Antibody Fv designs against a DUF86 domain-containing protein

A histidine on a glutamate-rich helix is the landmark of this site on the target, a DUF86 domain-containing protein from a Dehalococcoidia bacterium. The binder is an antibody Fv. All structures and outcomes here come from prediction, and no affinity has been measured.

Target sequence: MSIRPDAVQLLDHMAEATELITHWTADRTLEGYLRDIYLRSAVERQFIIIGEAMNLLREVEPSAENRISEYRSIISFRNVLVHEFFQVDDSRVWNTVKEHLPTLHGEVAELIREYER

Starting binder: VH: DVQLQESGPSLVKPSQTLSLTCSVTGDSGRYGAWSWIRKFPGNRLEYMGYVGIRGIPAYNPSLKSRISITRDTSKNQYYLDLNSVTTEDTATYYCANNPLAYWGQGTLVTVSA VL: DIVLTQSPATLSVTPGNSVSLSCRASQSVSSRLHWYQQKSHESPRLLIKAASTLESGIPSRFSGSGSGTDFTLSINSVETEDFGMYFCQQSYSYPFTFGGGTKLEIK

HC and LC mark the binder's heavy and light chains, each numbered sequentially, and residues without a chain label belong to the target. The landmark histidine is H23, near E16 and E19, and the site extends across a helical stretch from K98 to E116. Each design is compared with the parent sequence, meaning the best one so far.

HC I56T with LC Y92I is expected to weaken binding greatly. In the parent, HC I56 in CDR-H2 lies against E19, L20 and H23, while LC Y92 in CDR-L3 rests on E99. Both replacements are smaller and probably cover less surface, but the variant has no reliable modelled pose, and either could be responsible.

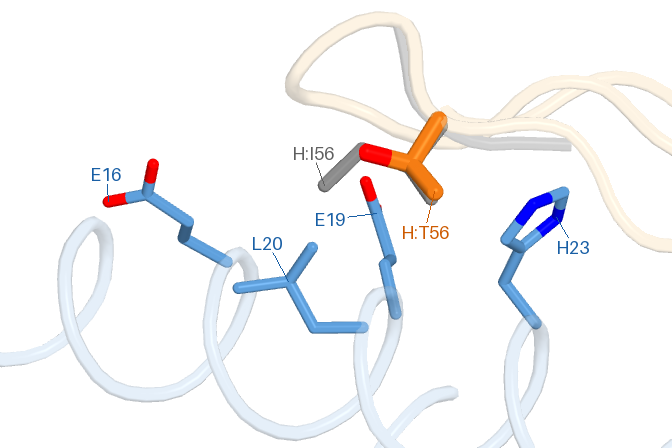
HC I56T beside E16, E19, L20 and H23, with the old side chain gray, the new one orange and target residues blue. Here and below, any dashes link polar atoms that lie close in one sampled model; the text follows the consensus of the predictions, so the two can differ.

The design carrying HC Y31N and LC Y92E is predicted to bind far less well than the parent. HC Y31 in CDR-H1 gives up a ring that touches I112 and E116, and LC E92 would bring an acid toward E99. Either change could hurt, and the model cannot place this binder with confidence.

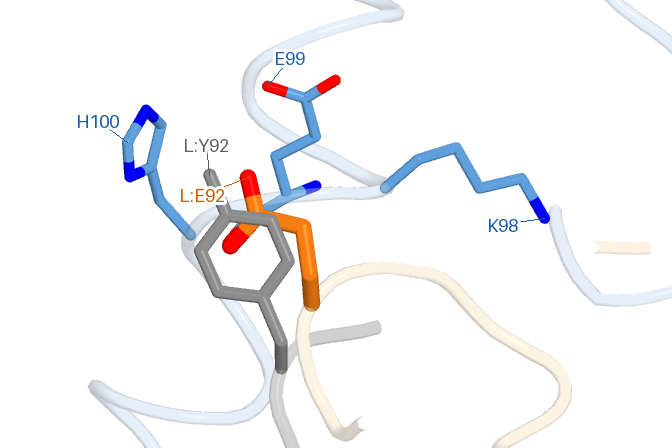
LC Y92E with target residues K98, E99 and H100.

If you make HC P99N and LC R32T, predicted binding goes up. LC R32 in CDR-L1 hydrogen bonds to S69 and T103, whereas threonine only grazes T103. HC position 99 in CDR-H3 has no stable contact before or after. Elsewhere, LC Y92 gains a hydrogen bond to E99, so a small shift in fit may matter more than the arginine's bonds. Both mutations enter the parent sequence.

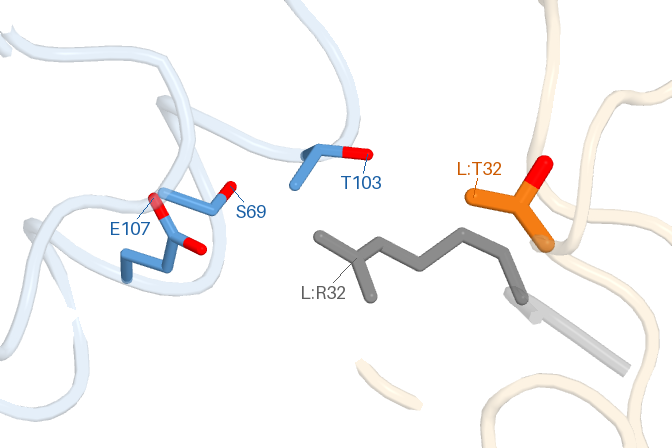
LC R32T with target residues S69, T103 and E107.

HC I53L with LC Y94N is expected to reduce binding sharply. HC I53 in CDR-H2 sits against A15, A109 and I112, with a backbone hydrogen bond to E19, and LC Y94 in CDR-L3 covers T22 and P102. Leucine branches differently and asparagine is small and polar, so both could spoil the packing. No dependable pose emerges.

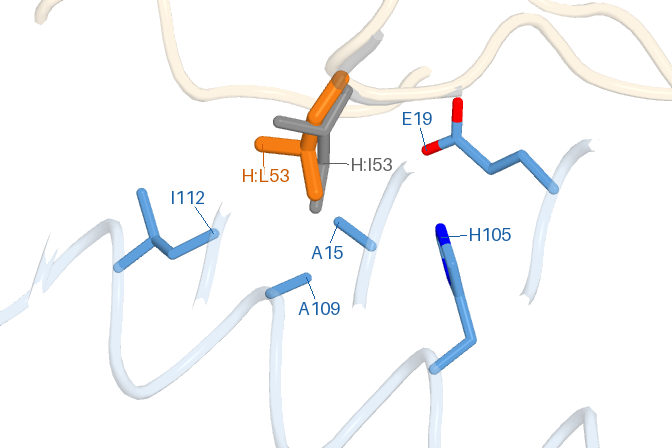
HC I53L with target residues A15, E19, H105, A109 and I112.

With HC P57T and LC Y92E, the binder underperforms the parent in the prediction. HC T57 in CDR-H2 keeps the backbone hydrogen bond to H23 but loses proline's packing there. LC E92 still touches E99, but trades a hydrogen bond for a close approach of like charges. Both changes plausibly contribute.

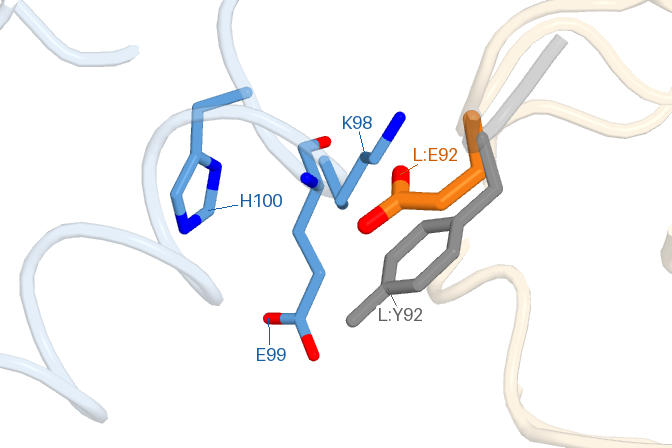
LC Y92E beside K98, E99 and H100 of the target.

Make HC I56R and HC P57Y, and computed binding falls steeply. The two original residues fit against H23, with the isoleucine also reaching E19 and L20. Arginine might seem suited to an acidic helix, but both replacements are bulky and may not fit. The modelled pose is too uncertain to tell.

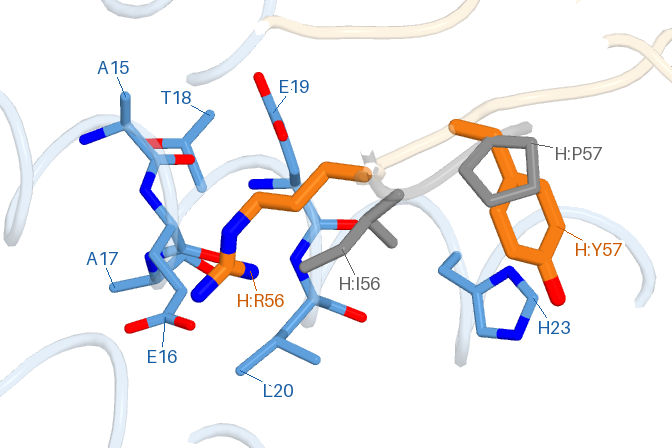
HC I56R and HC P57Y, laid onto the parent's pose, with A15 through L20 and H23.

LC Y92L alone is expected to weaken binding severely, and it leaves no trustworthy pose. Tyrosine both rests on E99 and hydrogen bonds to it, while leucine has neither a ring nor a polar group. This isolated change suggests that hydrophobic bulk is not enough here.

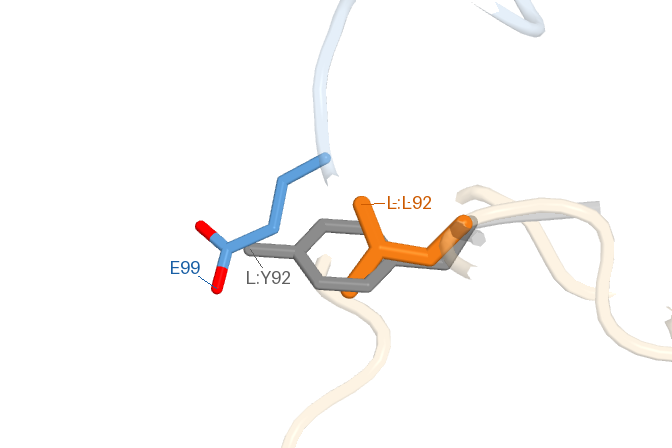
LC Y92L, laid onto the parent's pose, with target residue E99.

The design with HC S28E and HC N98Y is predicted to outperform the parent. HC N98 in CDR-H3 only brushes H105 and G106. Tyrosine lies against both and hydrogen bonds to H105 and the backbone of P102, plausibly because glycine leaves room on the helix for a ring. HC position 28 in CDR-H1 makes no lasting contact in either form, so the tyrosine is the likelier cause, though it is not tested alone. Both are carried forward.

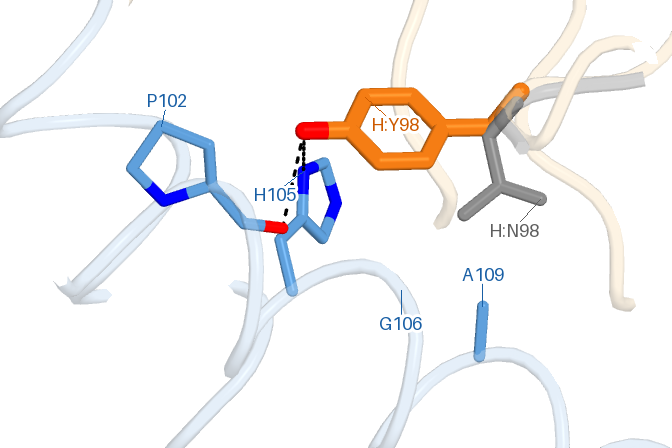
HC N98Y with target residues P102, H105, G106 and A109.

If you make HC R54S, modelled binding improves. This CDR-H2 arginine touches A15, E16 and E19 and forms a salt bridge with E16. Serine retains only the contact with E16 and the backbone hydrogen bond to E19. The contacts do not explain the gain, though a small neutral residue may let the loop settle more easily. HC S54 joins the parent sequence.

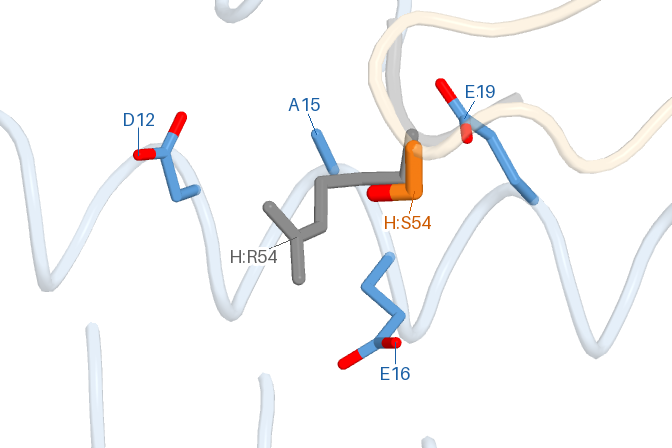
HC R54S with target residues D12, A15, E16 and E19.

HC G52K with HC P57E is expected to impair binding heavily. HC G52 in CDR-H2 just reaches E19, and there may be no room for lysine despite its complementary charge. Glutamate also removes the proline ring from H23. With no credible pose, the cause stays open.

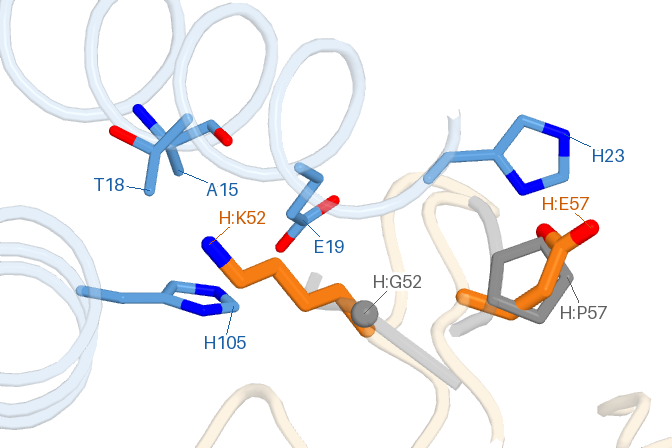
HC G52K and HC P57E, laid onto the parent's pose, with A15, T18, E19, H23 and H105.

Carrying HC S54D alone, the binder falls far below the parent in predicted binding and cannot be placed reliably. Serine sits against E16, with its backbone bonded to E19. Aspartate would put a negative charge beside both glutamates, making repulsion the likely explanation.

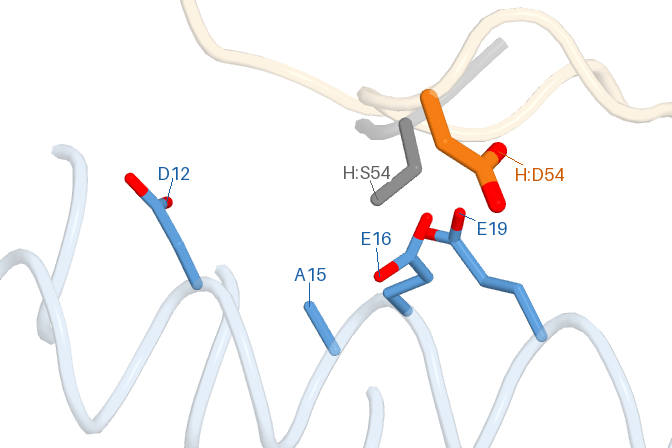
HC S54D, laid onto the parent's pose, with D12, A15, E16 and E19.

Make HC Y50V and LC S93K, and predicted binding drops a long way. HC Y50 in CDR-H2 spans T22 and H105, a reach that valine probably lacks. LC S93 in CDR-L3 lightly touches K98 and P102, so lysine there could meet a like charge. The pose is uncertain and the effects cannot be separated.

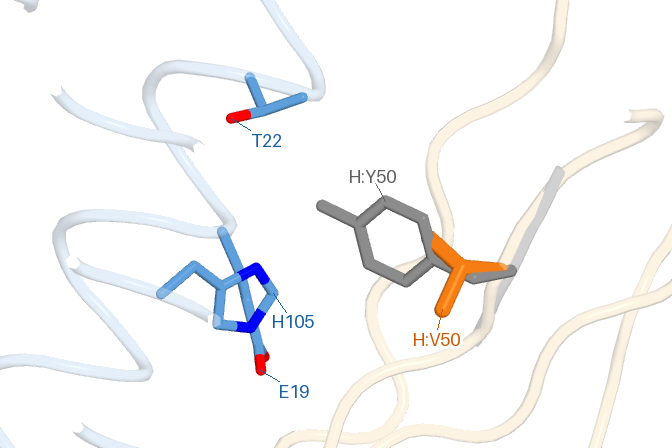
HC Y50V, laid onto the parent's pose, with E19, T22 and H105.

HC Y98L with HC Y102D is expected to leave binding about as it is. Leucine still lies against H105, without tyrosine's hydrogen bond or its contact with G106. HC position 102 in CDR-H3 loses a faint contact with R113. Meanwhile HC S54 gains a hydrogen bond to E19, and LC F96 loses its packing against P102. Covering H105 may therefore matter more than bonding to it. The parent stays unchanged.

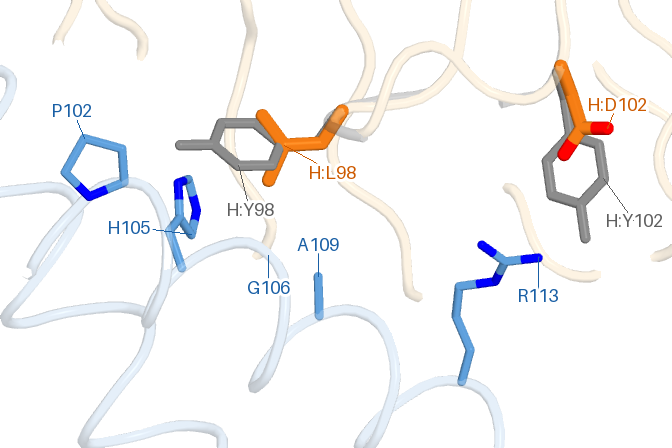
HC Y98L and HC Y102D with P102, H105, G106, A109 and R113.

The design bearing HC I56G and LC S91Q is predicted to trail the parent by a wide margin. Glycine gives up E19 and L20 and scarcely reaches H23, while LC position 91 in CDR-L3 stays in light contact with P102 and T103. HC I53 also leaves A15 and A109, and framework HC P61 leaves D27. New contacts with L20, R113 and E116 apparently do not compensate, which points toward the missing isoleucine as a support for CDR-H2.

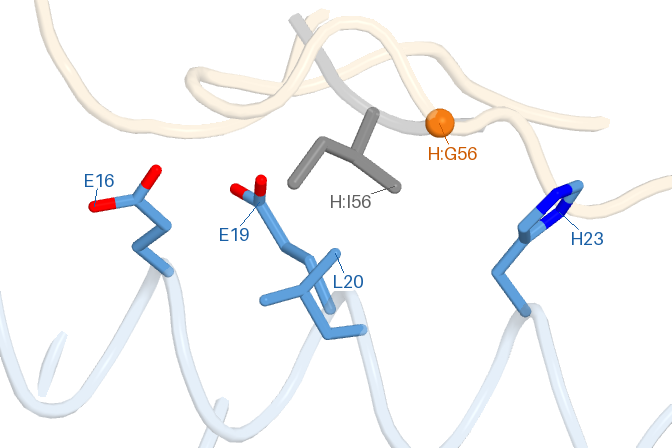
HC I56G with target residues E16, E19, L20 and H23.

If you make HC S54P and LC Y92K, computed binding goes down markedly. Proline touches E16 and E19 but lacks a backbone NH, and the hydrogen bond to E19 disappears. LC K92 bonds to the backbone of E99 without tyrosine's packing or a salt bridge. HC I53 loses A15 and A109, and HC I56 loses E19, suggesting that CDR-H2 is displaced even as contacts form with E110 and R113. Neither mutation is kept.

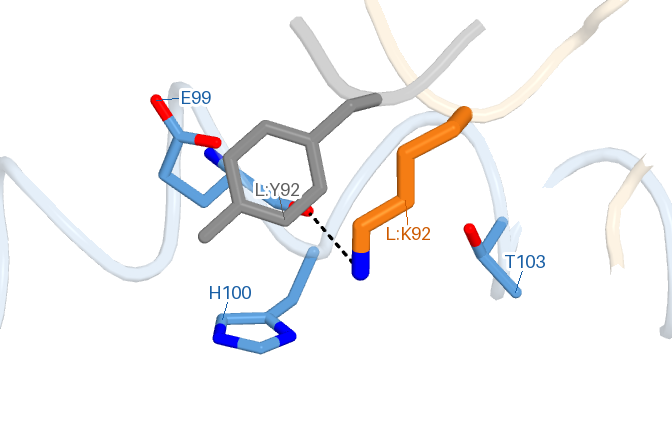
LC Y92K with target residues E99, H100 and T103.

The best design overall combines HC S28E, HC R54S, HC N98Y, HC P99N and LC R32T. It has a confidently modelled interface and is predicted to bind far better than the start. In this model, HC N99 also touches G106 and hydrogen bonds to its backbone.

Final binder: VH: DVQLQESGPSLVKPSQTLSLTCSVTGDEGRYGAWSWIRKFPGNRLEYMGYVGISGIPAYNPSLKSRISITRDTSKNQYYLDLNSVTTEDTATYYCANYNLAYWGQGTLVTVSA VL: DIVLTQSPATLSVTPGNSVSLSCRASQSVSSTLHWYQQKSHESPRLLIKAASTLESGIPSRFSGSGSGTDFTLSINSVETEDFGMYFCQQSYSYPFTFGGGTKLEIK

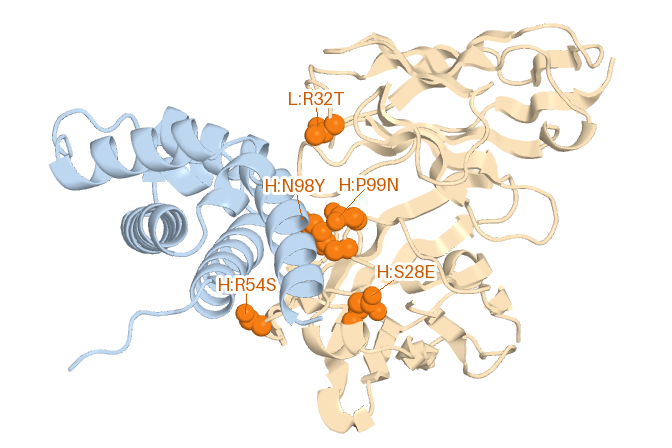
The whole final complex, with the target pale blue, the binder pale orange and side chains that differ from the start as orange spheres.

The predictions favor a closely fitted CDR-H2, with HC I53 against A15, A109 and I112, HC I56 and HC P57 around H23, and HC Y50 across T22 and H105. Support for these residues comes from paired mutations, so their individual weights are uncertain. HC position 54 does best with small, neutral serine, keeping the backbone bond to E19. A larger residue at HC position 98, tyrosine or apparently leucine, suits H105. On the other chain, the models favor LC Y92 for its ring and hydrogen bond at E99, with LC Y94 near T22 and LC F96 against P102. They argue against acids facing E16, E19 or E99, against crowding or hollowing out the CDR-H2 contacts, and against assuming that an acidic surface calls for arginine or lysine.